# Designing a minibinder for histidinol-phosphatase

Our target is histidinol-phosphatase from Anaerofustis stercorihominis.

Target sequence: MYKQLNEFSDFDIISHINYIIRYIYKDTKIRFDYSPYEDCLREIIKKIAHMQKGIEINTSGLFQGVDETFPSLWLVKIFKEYSGKIITVGSDAHNPQDIIRGYKYALELLKLAGFTKIASFEKRNIKFINIE

Starting binder: MDRDRDYRKVEFYFSFEGKGKPKKKLFLSILIRTSSDSDSFDLLELIRSFQRRMIRNFGEENKNVKITFRFRPKILR

Structure prediction before any mutation:
């Protein structure tokens, strides 16, 4: 039902790569293996943090057989390590139960990575919301 | 404040052909500052490098599946 996010705020939030991973799995049942790209992904996350931009945890993979979010915990820890501060949670799910479960999973993942707040955008304004 | 900065929307399009139906799906969008911003160019190049390696490695592991990307820059006013 929902269209893709078509509008970016002036706060330079960059769309994540998760869509490609889910699309490949949906059509081929091949799970994406991050291992060959670990150095590339690390440098991308490092650069995003350096530019003081944000990342978004997409929870849709949890409900489509991939069994994890993107970015995964490993990459979120790297974002924290390089002092990234703007992190949001999103999903393509329209089922309220899946949205709730994904959100809870993402909050636990963020706590494990050492985050205490998430970002929320409202009319190009950024608010930070305490996780606990 | 940086409210008046020009932004460049960079759209990456991908399609893949695998077992079953071939599918063209286009979806990766990045909003970056103007071309004079070296940080934005560096990020774009890192993403392109990741995409190229993904195409190469995925094709070697899955010979019946081909992933392609199209880069199509668009300047926002």
């Amino acid at each position: 039902m929902y269209k893709q996010l078509n509008e970016f705020s002036d706060f330079d939030i960059i769309s994540h790569i998760n869509y490609i991973i889910r699309y490949i799995y949906k059509d081929t049942k091949i799970r994406f293996d991050y291992s060959p790209y670990e150095d590339c992904l690390r440098e991308i996350i490092k650069k995003i943090a350096h530019m003081q931009k944000g990342i978004e945890i997409n929870t849709s993979g949890l409900f489509q057989g991939v069994d994890e979010t993107f970015p995964s915990l490993w990459l979120v820890k790297i974002f924290k390590e390089y002092s990234g501060k703007i992190i949001t949670v999103g999903s393509d799910a329209h089922n309220p139960q899946d949205i709730i479960r994904g959100y809870k999973y993402a909050l636990e993942l963020l706590k494990l990575a050492g985050f205490t707040k998430i970002a929320s955008f409202e009319k190009r304004n950024i608010k930070f919301i305490n996780i606990e | 404040m940086d409210r008046d900065r020009d932004y460049r929307k960079v759209e990456f399009y991908f399609s893949f052909e695998g077992k079953g139906k071939p599918k063209k799906k286009l979806f990766l969008s990045i909003l970056i500052r103007t071309s004079s911003d070296s940080d934005s160019f560096d990020l774009l190049e890192l993403i392109r490098s990741f995409q190229r390696r993904m195409i190469r490695n995925f094709g070697e592991e899955n010979k019946n599946v081909k992933i392609t990307f199209r880069f199509r820059p668009k300047i926002l006013r």

Every structure here is a model, and every gain, loss or tie in binding is computed rather than measured.

## 1. F27Y/F50L

We begin with F27Y/F50L in the binder, and predicted binding is weaker. Strand residue F27 only grazes the target's I20, but F50, on the helix, nestles among the target's I17, Y37, C40, L41 and I44. The variant cannot be placed reliably. Leucine may underfill that hydrophobic site, though tyrosine could also contribute.

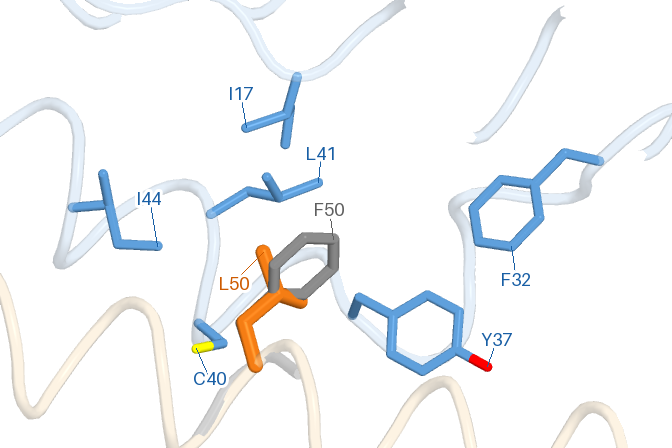
F50L near the target's I17, Y37, C40, L41 and I44, with the old side chain gray, the new one orange and target residues blue. Throughout, dashed lines are the polar contacts of just the one model drawn; the discussion ignores those that don't recur across predictions.

## 2. F14M/F50P

F14M/F50P is predicted to weaken binding. The binder gives up the F50 ring and that of F14, a strand residue resting against the target's Y19 and I20. No dependable pose emerges. Proline lacks a backbone NH, so it may also disturb the helix.

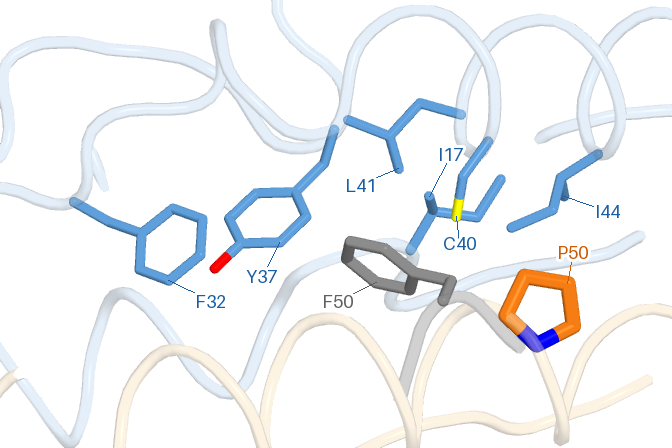
F50P near the target's I17, Y37, C40, L41 and I44.

## 3. K25G/L28R

With K25G/L28R, the predicted effect is strongly negative. On the binder's second strand, K25 lies along the target's Y19 and Y23, while L28 brushes S15 and H16. The new placement is uncertain, but glycine removes a side chain and may loosen the strand, while arginine adds a charge that could be hard to accommodate.

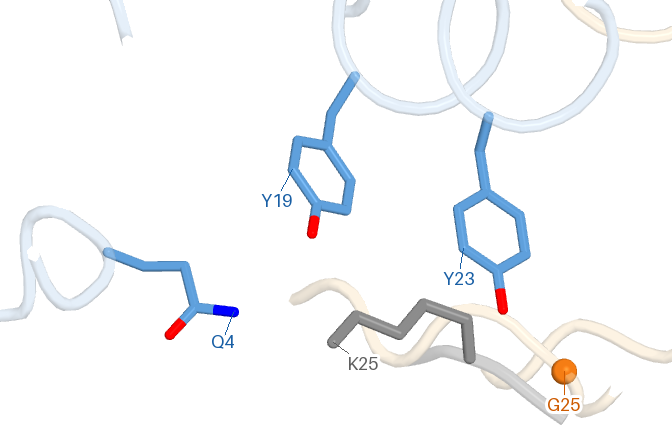
K25G, laid onto the earlier pose, near the target's Q4, Y19 and Y23.

## 4. F50P/R53K

F50P/R53K is expected to reduce affinity sharply. Look at the binder's R53: it hydrogen-bonds to the backbone of target P36, leans on Y37 and C40, and forms a salt bridge with target D39. Lysine keeps the charge without arginine's branched hydrogen-bonding group. With the pose unresolved and proline present, we cannot assign it the blame.

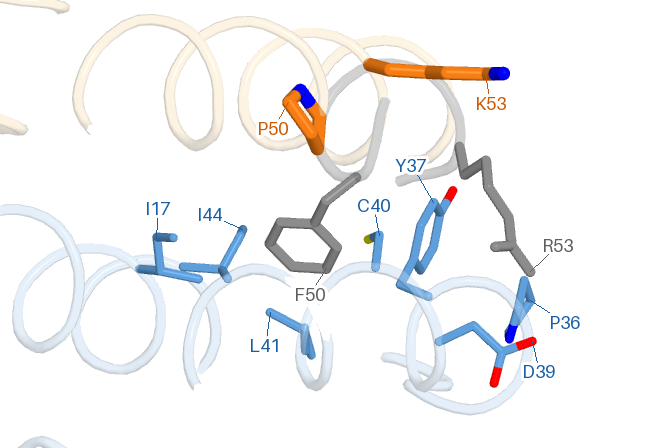
F50P/R53K near the target's P36, Y37, D39, C40 and I44.

## 5. L46K/R53M

Predicted binding is much weaker for L46K/R53M, and the model finds no convincing arrangement. The binder's helical L46 meets the target's E43, I44 and K47, so lysine there might be repelled by K47. Methionine cannot make R53's salt bridge.

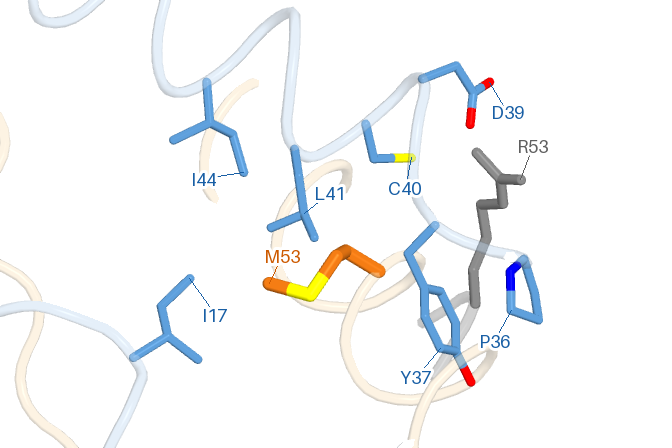
R53M, laid onto the earlier pose, near the target's P36, Y37, D39 and C40.

## 6. F27W/F50I

F27W/F50I is predicted to be very damaging. The binder gains bulk at a marginal strand contact and puts a beta-branched residue into the hydrophobic site of F50. Without a reliable pose, we can only infer that greasiness alone may not substitute for that ring.

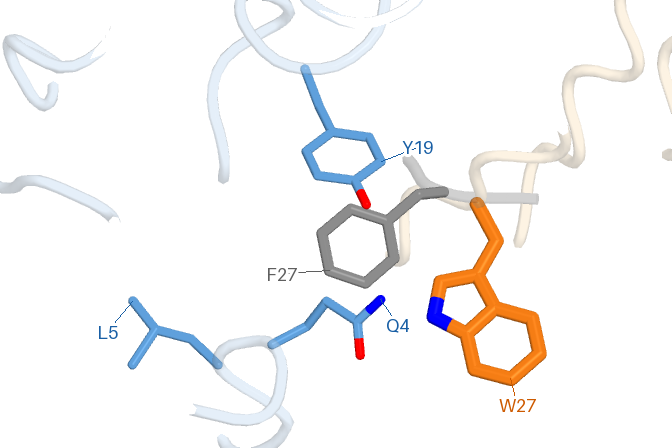
F27W, laid onto the earlier pose, near the target's Q4, L5 and Y19.

## 7. Y7E/F16L

Y7E/F16L is predicted to strengthen binding. Both sit on the binder's first strand. Y7 grazes the target's D10, whereas the glutamate makes no lasting contact. L16 keeps F16's contacts with target Y23 and D27 and adds I24, perhaps because its shape fits better.

The binder shifts: its I47 reaches target I13, its V65 reaches T28, and its K25 leaves Y19. We carry both replacements forward in the best design so far.

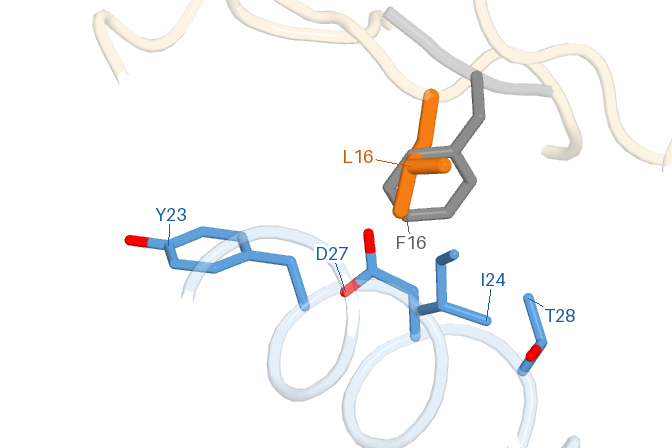
F16L near the target's Y23, I24, D27 and T28.

## 8. R53M/F58I

For R53M/F58I, predicted binding is far weaker, with no trustworthy pose. Methionine again forfeits R53's polar interactions. Further along the binder's helix, F58 covers the target's I24 and I30, which isoleucine may be too short to span.

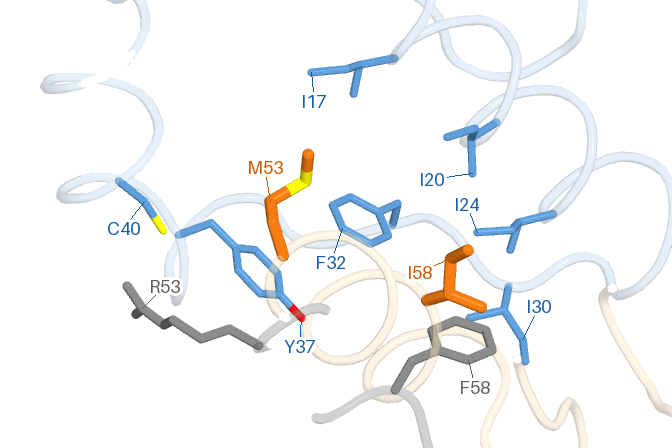
R53M/F58I, laid onto the earlier pose, near the target's I24, I30, Y37 and C40.

## 9. L31P/L44I/M54V

L31P/L44I/M54V is expected to reduce affinity greatly. In the binder, strand residue L31 touches target E7, helical L44 has no regular partner, and M54 meets target F32 and Y37. The variant's position is unclear. Proline could disrupt the strand's backbone hydrogen bonding, but this step does not isolate it.

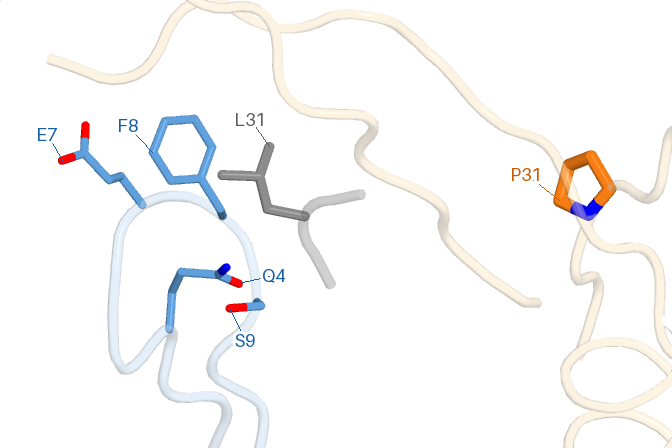
L31P, laid onto the earlier pose, near the target's E7, F8 and S9.

## 10. R33I/S40V/L43Q

The predicted effect of R33I/S40V/L43Q is negative. The binder's helical L43 contacts the target's K47, I48 and M51, but glutamine retains only K47, suggesting that this spot prefers a nonpolar side chain. V40 loses serine's faint contact with M51, while I33 newly skims target S9 and D10. As the pose moves, the binder's M54 gains target I20, but its K25, F27 and I47 lose contacts.

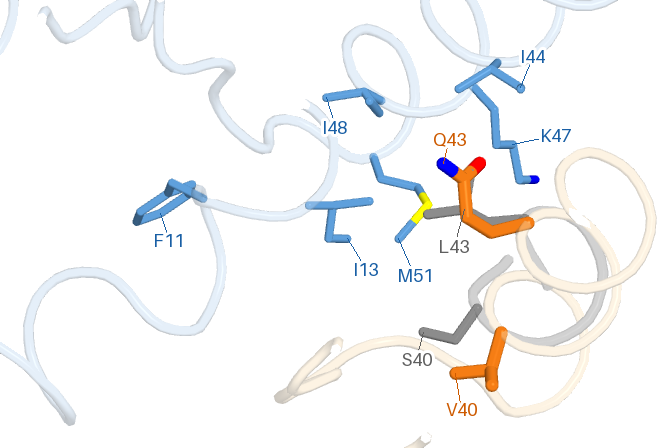
L43Q/S40V near the target's I44, K47, I48 and M51.

## 11. S40D/L43N/F58M

S40D/L43N/F58M is predicted to weaken binding severely. Along the binder's helix, polar groups replace S40 and L43 beside target M51, and the ring covering target I24 and I30 disappears. No pose is credible, so poorer hydrophobic contact is only a plausible explanation.

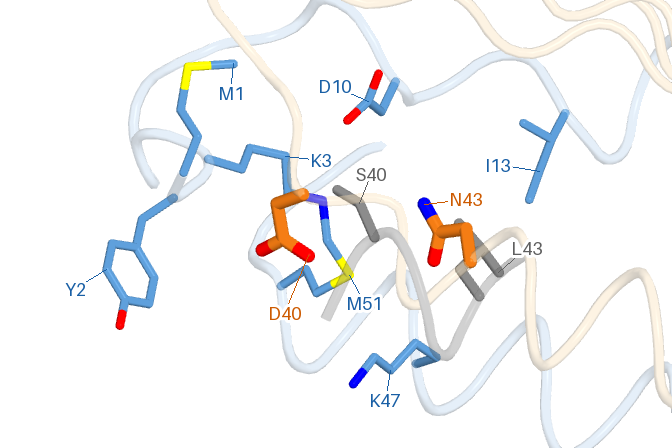
L43N/S40D near the target's I13, K47 and M51.

## 12. I30L/D42Q

I30L/D42Q is predicted to be tolerated, with binding about unchanged. On the binder's strand, L30 reaches target H16, where isoleucine had no consistent partner. On its helix, Q42 trades a salt bridge with target K47 for a hydrogen bond. The binder's K24, L26 and L28 gain contacts as the pose shifts, while K25 and F27 lose some, perhaps cancelling out. We keep the step 7 design.

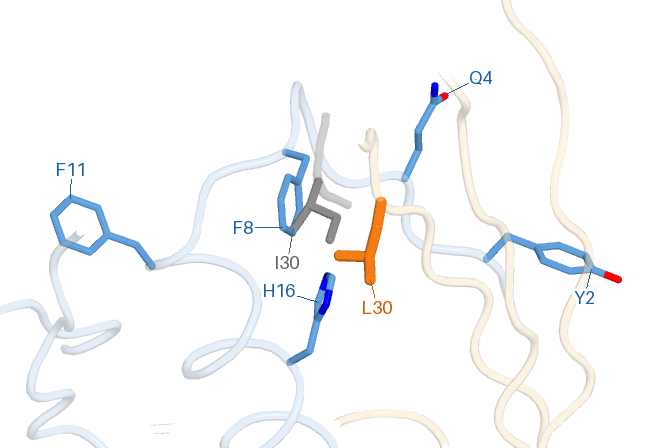
I30L near the target's F8, F11 and H16.

## 13. F14N/L28K/L43V

Predicted binding becomes much weaker with F14N/L28K/L43V. These binder positions all make hydrophobic contacts: F14 with target I20 and Y23, L28 with I13, and L43 with I48 and M51. The variant has no settled placement, plausibly because each side chain becomes polar, charged or shorter.

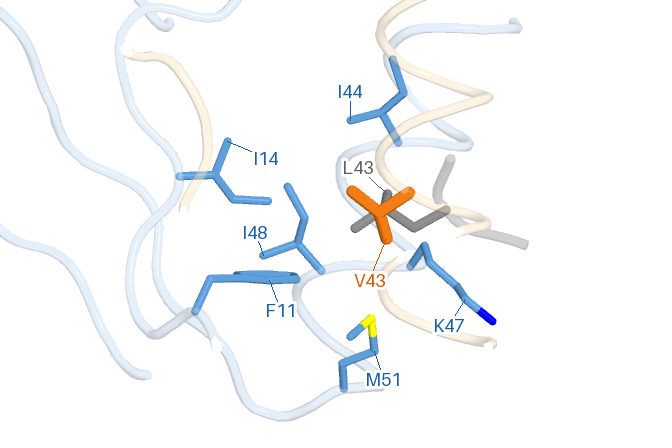
L43V near the target's I44, K47, I48 and M51.

## 14. L16Y/R33L

L16Y/R33L is expected to reduce affinity. The binder's Y16 preserves leucine's contacts and adds hydrogen bonds to target D27 and the Y23 backbone. L33 finds target F121 and I126. The pose moves, however, and despite other gains, the binder's F27, I47 and F50 lose target H16, I13 and I17, respectively. Those losses may outweigh the new bonds.

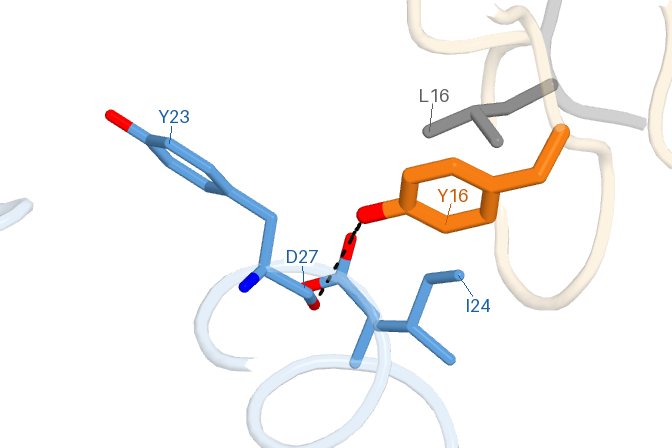
L16Y near the target's Y23, I24 and D27.

## 15. E7S/F14W/F58W

E7S/F14W/F58W is predicted to be damaging. Binder position 7 stays clear of the target, W14 keeps target I20 and Y23, and W58 keeps I24 while exchanging target I30 for F32. The binder's L28 gains H16, but its L16 loses Y23 and its N62 loses target I30. The larger rings may crowd their neighbors, though the contacts offer no clear cause.

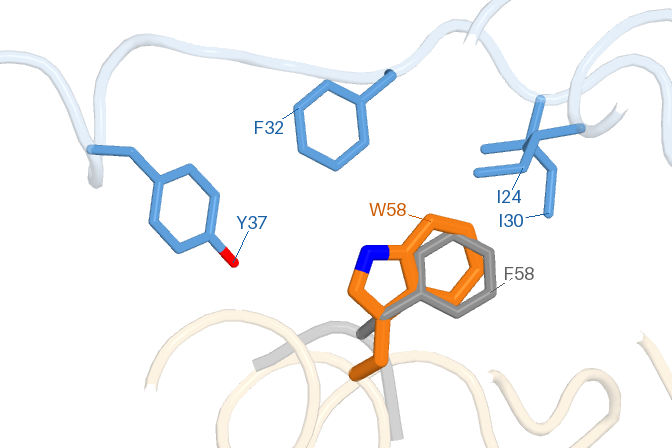
F58W near the target's I24, I30, F32 and Y37.

## 16. I30L/R33V

With I30L/R33V, predicted binding is weaker. Neither original strand residue has a stable target contact; now L30 meets target F8 and V33 grazes D10. The binder repositions, its K24 pairing with target D27, while its F14 and K25 leave Y23 and its F27 leaves H16. Since I30L was tolerated alongside D42Q, suspicion falls on R33V or the combination.

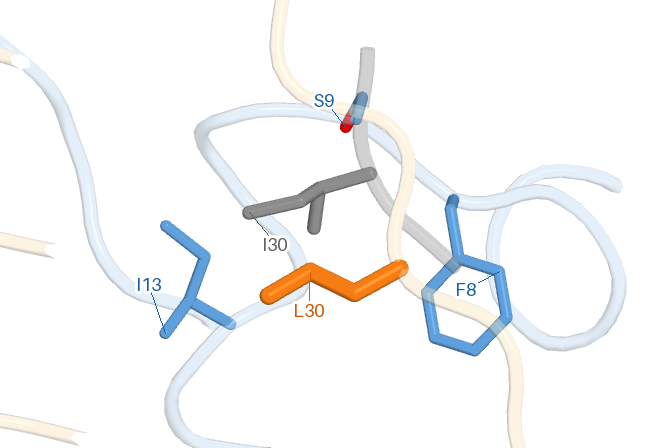
I30L, with the old binder laid onto the new pose, near the target's F8, S9 and I13.

## 17. L31K/D39T

The predicted effect of L31K/D39T is heavily negative. The binder's helical D39 touches target M51 and forms a salt bridge with K47, which threonine cannot reproduce. Lysine at binder position 31 might pair with target E7, but the pose is too uncertain to tell.

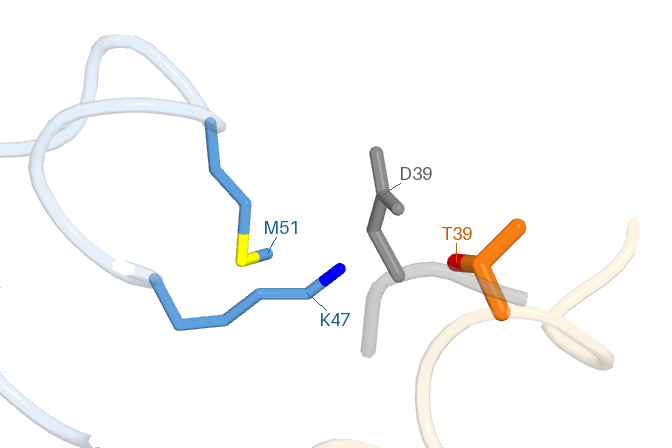
D39T, laid onto the earlier pose, near the target's K47 and M51.

## 18. G18R/S40A/M54V

G18R/S40A/M54V is expected to enhance affinity greatly. In a binder loop, G18 has no lasting contact, whereas arginine lies against target D27 and T28, forming both a salt bridge and a backbone hydrogen bond with D27. A40 drops a faint contact with target M51, and V54 retains F32 and Y37.

The pose shifts: the binder's F14 gains target I24, and its K24 gains Y23 and a salt bridge to D27, while its L16, K25 and F27 shed contacts. Charge pairing around D27 is an attractive explanation, although no replacement is isolated. We keep all three, including M54V, which fared badly in different company in step 9.

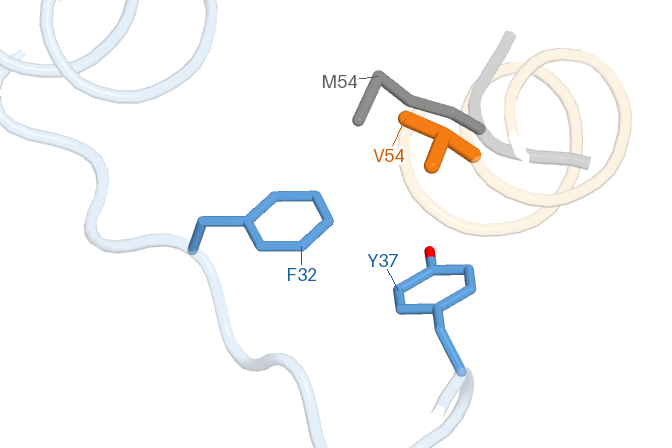
M54V near the target's F32 and Y37.

## What the predictions favor

The overall best design carries Y7E/F16L/G18R/S40A/M54V. Its predicted binding is far stronger than the starting binder's, and its interface is modelled with confidence.

Final binder: MDRDRDERKVEFYFSLERKGKPKKKLFLSILIRTSSDSDAFDLLELIRSFQRRVIRNFGEENKNVKITFRFRPKILR

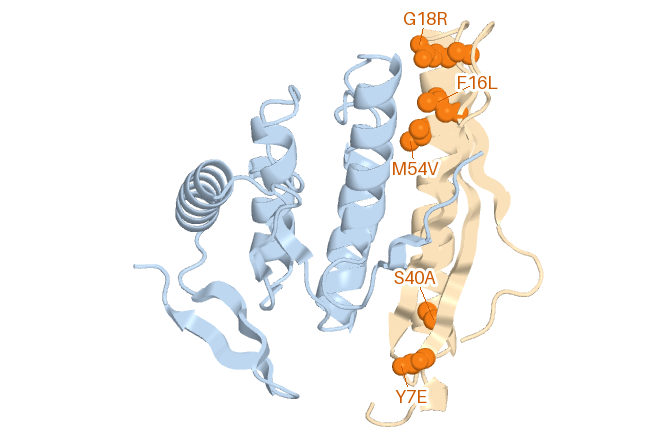
The final complex, with the target pale blue, the binder pale orange and side chains that differ from the start as orange spheres.

So what does this target want? Because replacements came in groups, our answers are inferences. The predictions favor a hydrophobic binder helix, with phenylalanine at 50 amid target I17, Y37, C40, L41 and I44, leucines at 43 and 46, and phenylalanine at 58 over target I24 and I30. Valine suffices at 54.

Around that core, they favor complementary charges: binder R53 with target D39, binder D39 with target K47, and binder R18 and K24 with target D27. Binder position 42 appears to accept aspartate or glutamine.

On the binder's strands, they favor phenylalanine at 14 and leucine at 16, 28 and 31. In the final model, the backbones of binder F27, S29 and L31 pair with the target strand at N6 and F8, and binder R33 hydrogen-bonds to target D10 and K53.

They argue against proline in the helix or pairing strand, polar residues at the hydrophobic contacts, tryptophan in place of the interface phenylalanines, and nonpolar replacements for the binder's R33 or R53.